Interviewer: What surface does the binder cover?

Designer: A helix and neighbouring loops on a DUF2188 domain-containing protein from Rhizobiaceae, where leucines lie among charged, mostly basic residues. Every structure and outcome here is computed, not measured.

Interviewer: The target reads: MEKCFDIIPHSSGWIYVIDGKASASYPSYSLALKAARLHALRETDTLRRIVFRRQELNGQMIAVKPEGSRPAV

The starting antibody Fv reads: VH: QVQLVQSGAEVKKPGASVKVSCKASGYQFLLQLIHWVRQAPGQGLEWMGRIVVAFDATKYAPRLQDRVTMTRDTSTSTVYMELSSLRSEDTAVYYCARADIDDGGSIDVWGQGTTVTVSS VL: DVVMTQSPLSLPVTLGQPASISCKSSQSLVDDDGDNYLNWFQQRPGQSPRRLIYNASTRASGVPDRFSGSGSGTDFTLKISRVEAEDVGVYYCMQNFQLPLTFGQGTRLEIK

Numbering is sequential along each chain. H: and L: mark the binder's heavy and light chains, and target residues have no prefix. What about L to E at position H:33, G to S at H:104 and L to K at L:99?

Designer: H:L33 grazes L41, H:G104 skirts S69 through A72, and L:L99 rests against D45 and V73. The predicted loss is large, with no reliable pose. Charging two leucine sites may be costly, though the serine could also contribute.

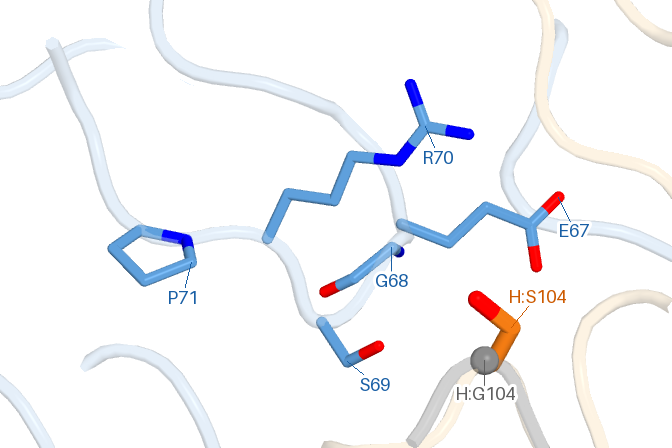
G to S at H:104 near E67 through P71, with the old side chain gray, the new orange and target residues blue. Here and below, any dashes link polar atoms that lie close in one sampled model; some don't hold up in repeat predictions, and the text doesn't count them.

Interviewer: And G to P at position H:105?

Designer: This CDR-H3 glycine only brushes P71 and V73. Predicted binding is improved, making this design the parent for further mutations. Proline packs against E67, the pose shifts, and L:D31 gains a salt bridge to K65 while L:D33 loses one to R70. Proline may stiffen the loop in a useful shape.

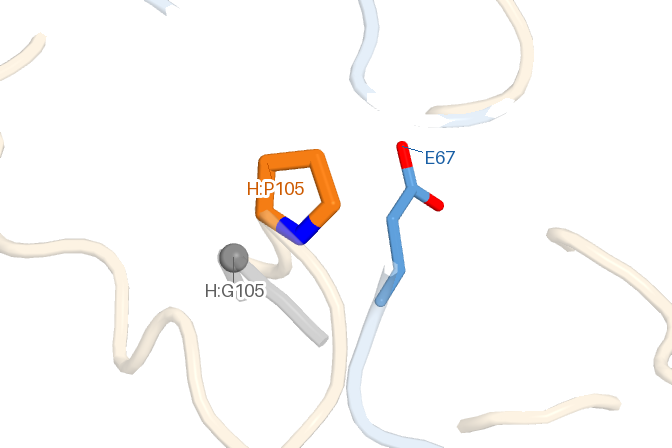
G to P at H:105, beside target E67.

Interviewer: What of D to H at H:103, Y to M at L:54 and N to L at L:55?

Designer: All three lightly touch the stretch from G68 to A72. Together the mutations are expected to hurt. The methionine has no stable contact, and the shifted binder loses the H:P105 contact with E67 and the L:D31 bridge. Peripheral residues may help position the loops.

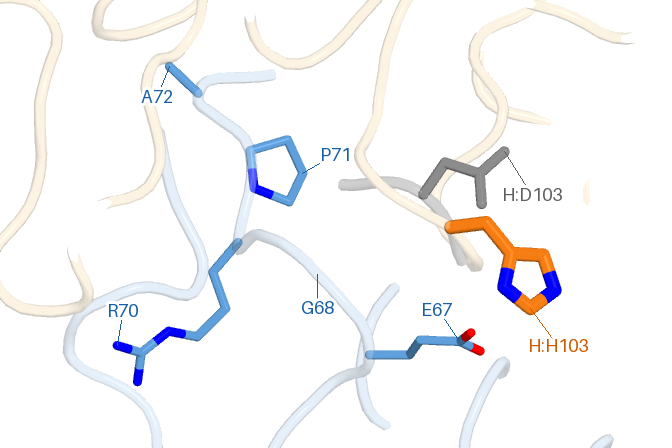
D to H at H:103, with target E67, G68 and R70.

Interviewer: Suppose we take D to F at H:102 with G to R at H:104?

Designer: H:D102 forms salt bridges with K34 and R37, and H:G104 hydrogen-bonds to G68, backbone to backbone. The design is predicted to bind far worse. No dependable pose emerges, but removing an acid and adding arginine probably suits this basic patch poorly.

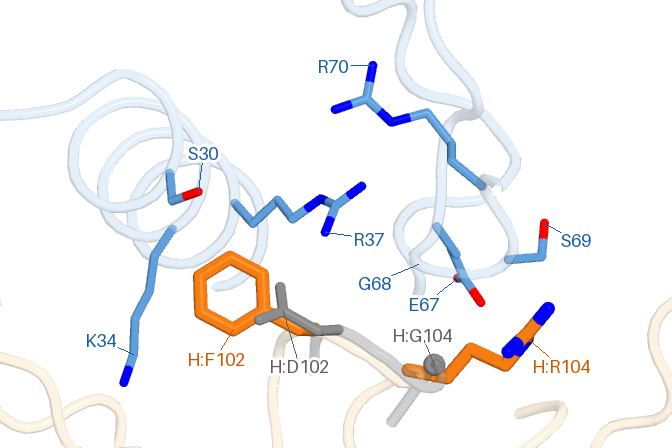
D to F at H:102 and G to R at H:104, with target K34, R37 and G68.

Interviewer: How about L to F at H:30 and D to Y at H:102?

Designer: H:L30 just reaches L38, while H:D102 pairs with K34 and R37. The predicted effect is strongly negative, leaving the pose uncertain. The missing acid is again a suspect, though it never changes alone.

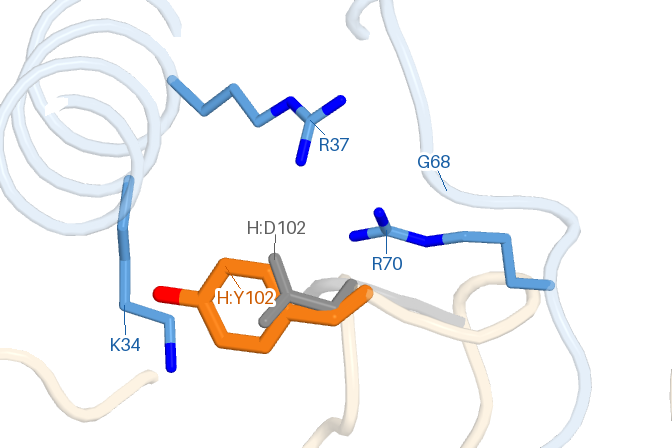
D to Y at H:102, overlaid on the parent's pose near target K34 and R37.

Interviewer: What does F to E at position L:97 do?

Designer: This CDR-L3 phenylalanine lies against R48 and hydrogen-bonds to it through its backbone. Predicted binding is reduced. Glutamate makes a salt bridge with R48 and hydrogen bonds with T46, but the binder moves, separating H:D102 from R37 and H:I101 from L47. The new charge pair apparently cannot repay the losses elsewhere.

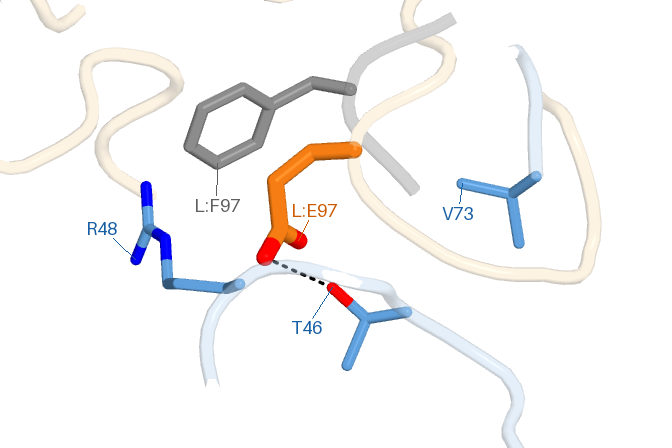
F to E at L:97, with target T46 and R48.

Interviewer: And F to Q at H:55, K to T at H:59 and D to Q at L:33?

Designer: H:F55 sits against L38, H39 and R42 on the helix, H:K59 pairs with D45, and L:D33 with K65. This is expected to hurt badly, and the binder cannot be placed with confidence. Giving up aromatic packing and two salt bridges together is a plausible cause.

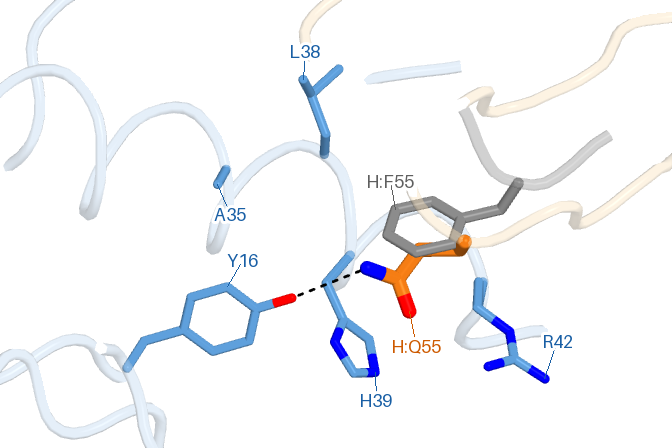
F to Q at H:55, with target L38, H39 and R42.

Interviewer: What if F to Q at H:55 comes with D to S at H:103?

Designer: The ring covers that same helical patch, whereas H:D103 merely skims G68 and R70. There is a large predicted loss, without a trustworthy pose. Both designs with this glutamine fare badly, suggesting that the patch prefers a broad nonpolar side chain, although neither isolates it.

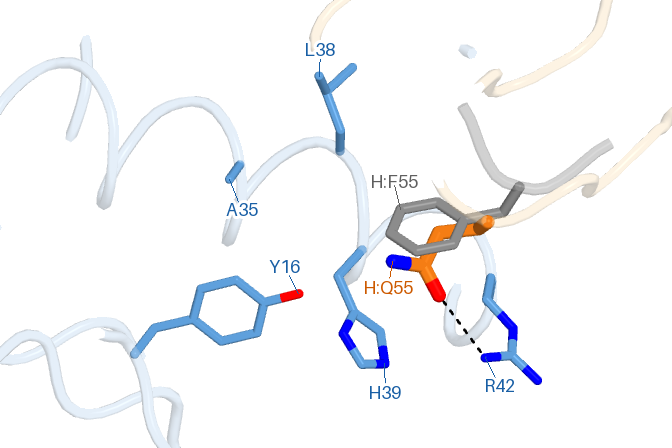
F to Q at H:55, among target Y16, L38, H39 and R42.

Interviewer: Then R to V at H:50, I to D at H:101 and F to Q at L:97?

Designer: H:R50 hydrogen-bonds to the backbone of L41 and T44, H:I101 nestles among K34, R37, L41 and L47, and L:F97 meets R48. Predicted binding is sharply reduced, and the new contacts are uncertain. Aspartate beside leucines may pay heavily for shedding water, but any of the three could matter.

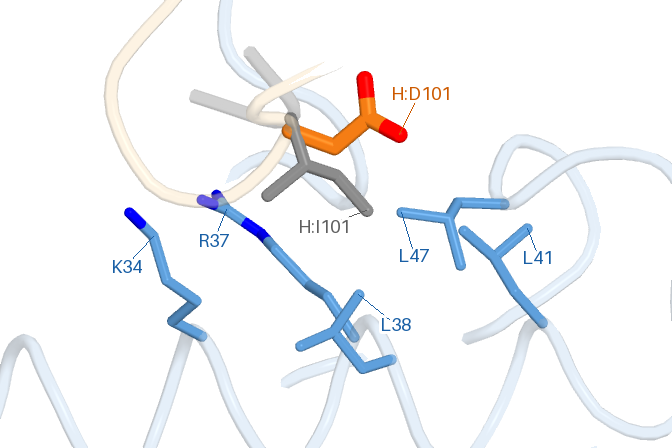
I to D at H:101, overlaid on the parent's pose near target K34, R37, L41 and L47.

Interviewer: How do D to I at H:102 and G to D at H:104 fare?

Designer: The original residues engage K34, R37 and the G68 backbone. The design is predicted to bind worse. Isoleucine packs against K34 and its backbone hydrogen-bonds to R37, but the salt bridges go, and the new aspartate finds no steady partner. An acid two positions along seems to be no substitute.

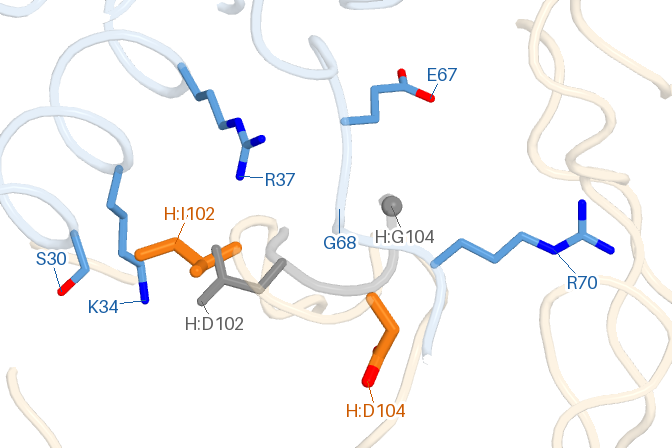
D to I at H:102 and G to D at H:104, with target K34, R37 and G68.

Interviewer: What about Y to K at position L:37?

Designer: In the parent, this CDR-L1 tyrosine lies against R48 and E67, hydrogen-bonding to the latter. The mutation alone brings a large predicted loss and no reliable pose. Lysine lacks the ring's flat surface and may repel R48.

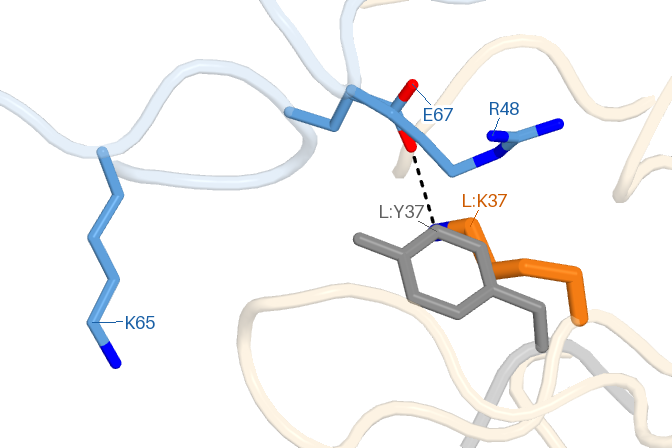
Y to K at L:37, with target R48, K65 and E67.

Interviewer: And D to R at H:103 with N to K at L:55?

Designer: Between them, the old residues make only glancing contact with G68, S69 and R70. The predicted effect is strongly negative. With the pose unresolved, contacts offer no explanation, though extra positive charge near R70 could be unfavorable.

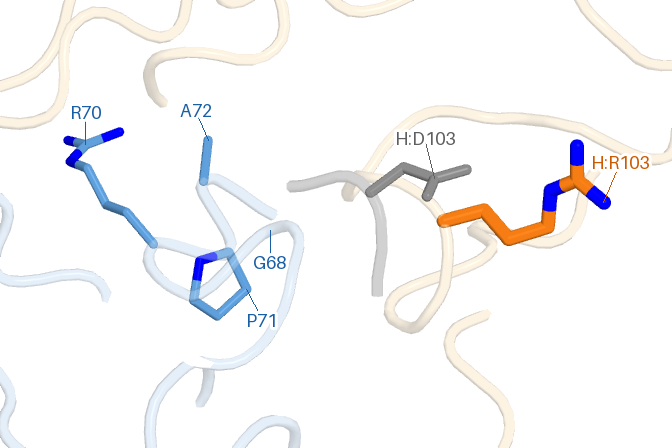
D to R at H:103, near target G68 and R70.

Interviewer: What happens with L to F at H:31 and G to H at H:104?

Designer: H:L31 leans on K34 and L38, and H:G104 bonds to G68. The pair is expected to hurt. Phenylalanine additionally reaches target Y26, L31 and A35, but histidine loses the G68 bond, and H:D102 loses its R37 bridge. Every design replacing H:G104 falls behind, so glycine's backbone freedom may matter, though other mutations always accompany it.

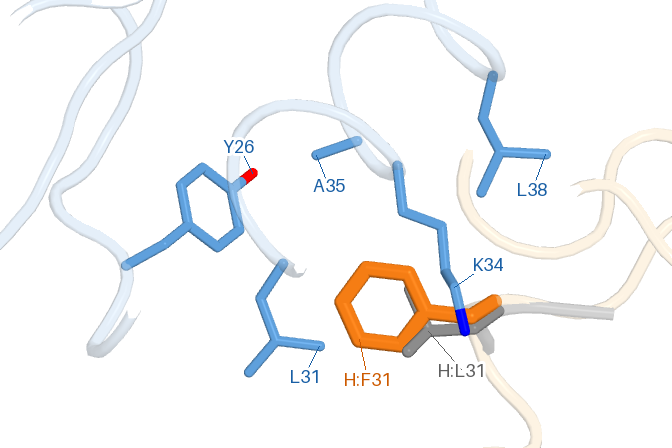
L to F at H:31, with target Y26, L31, K34, A35 and L38.

Interviewer: How about V to I at H:52, A to I at H:54 and I to V at H:101?

Designer: H:V52 touches L38 and L41, H:A54 has no stable contact, and H:I101 meets K34, R37, L41 and L47. The predicted effect is positive, and this becomes the parent. H:I52 adds R42, H:I54 reaches Y26, and H:V101 settles against K34, R37 and L38. In the shifted pose H:D100 pairs with K34, while H:R50 loses its hydrogen bonds to the target backbone. A closer nonpolar fit along the helix may explain it, with no single mutation earning the credit.

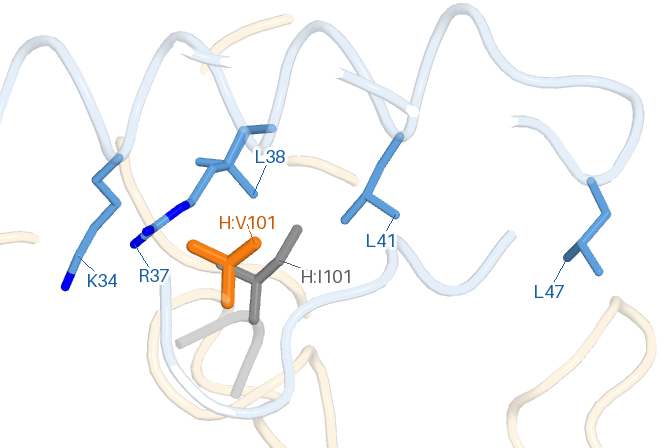
I to V at H:101, with target K34, R37, L38, L41 and L47.

Interviewer: And L to V at H:31 with L to D at L:101?

Designer: H:L31 now covers target L31, K34, A35 and L38, while L:L101 has no lasting contact. The design is predicted to bind better, so both mutations stay. Valine keeps only target L31 and K34, and the aspartate has no steady target partner. The pose adjusts, pairing H:R50 with D45 and bringing H:P105 onto L41, so the benefit may be indirect.

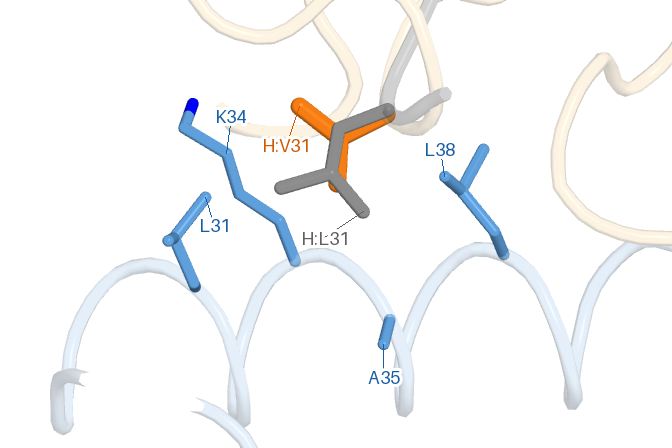
L to V at H:31, with target L31, K34, A35 and L38.

Interviewer: Which design ranks highest overall?

Designer: That one, which is predicted to bind far better than the start. It carries H:V31, H:I52, H:I54, H:V101, H:P105 and L:D101.

Its sequence is: VH: QVQLVQSGAEVKKPGASVKVSCKASGYQFLVQLIHWVRQAPGQGLEWMGRIIVIFDATKYAPRLQDRVTMTRDTSTSTVYMELSSLRSEDTAVYYCARADVDDGPSIDVWGQGTTVTVSS VL: DVVMTQSPLSLPVTLGQPASISCKSSQSLVDDDGDNYLNWFQQRPGQSPRRLIYNASTRASGVPDRFSGSGSGTDFTLKISRVEAEDVGVYYCMQNFQLPDTFGQGTRLEIK

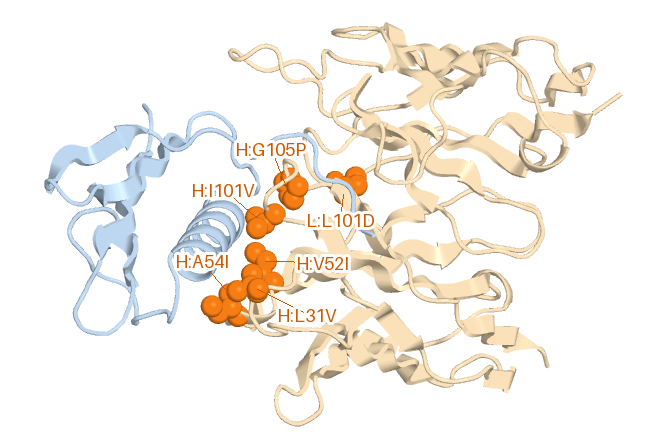
The final complex, with the target pale blue, the binder pale orange and side chains that differ from the start as orange spheres.

Interviewer: So what does this target want from a binder?

Designer: The predictions favor nonpolar side chains along the helix and nearby Y26: compact valines at H:31 and H:101, isoleucines at H:52 and H:54, phenylalanine at H:55 and proline at H:105. Around them, they favor matched charges, with H:D100 facing K34, H:D102 facing K34 and R37, L:D32 facing R49, and H:R50 and H:K59 facing D45. The rings of L:Y37 and L:F97 suit R48.

They disfavor charged replacements for those two rings, as single mutations show. Less certainly, since the mutations come in groups, they argue against polar residues at H:55 or H:101, losing the H:102 acid, replacing H:G104, and adding positive charge near the target's basic residues.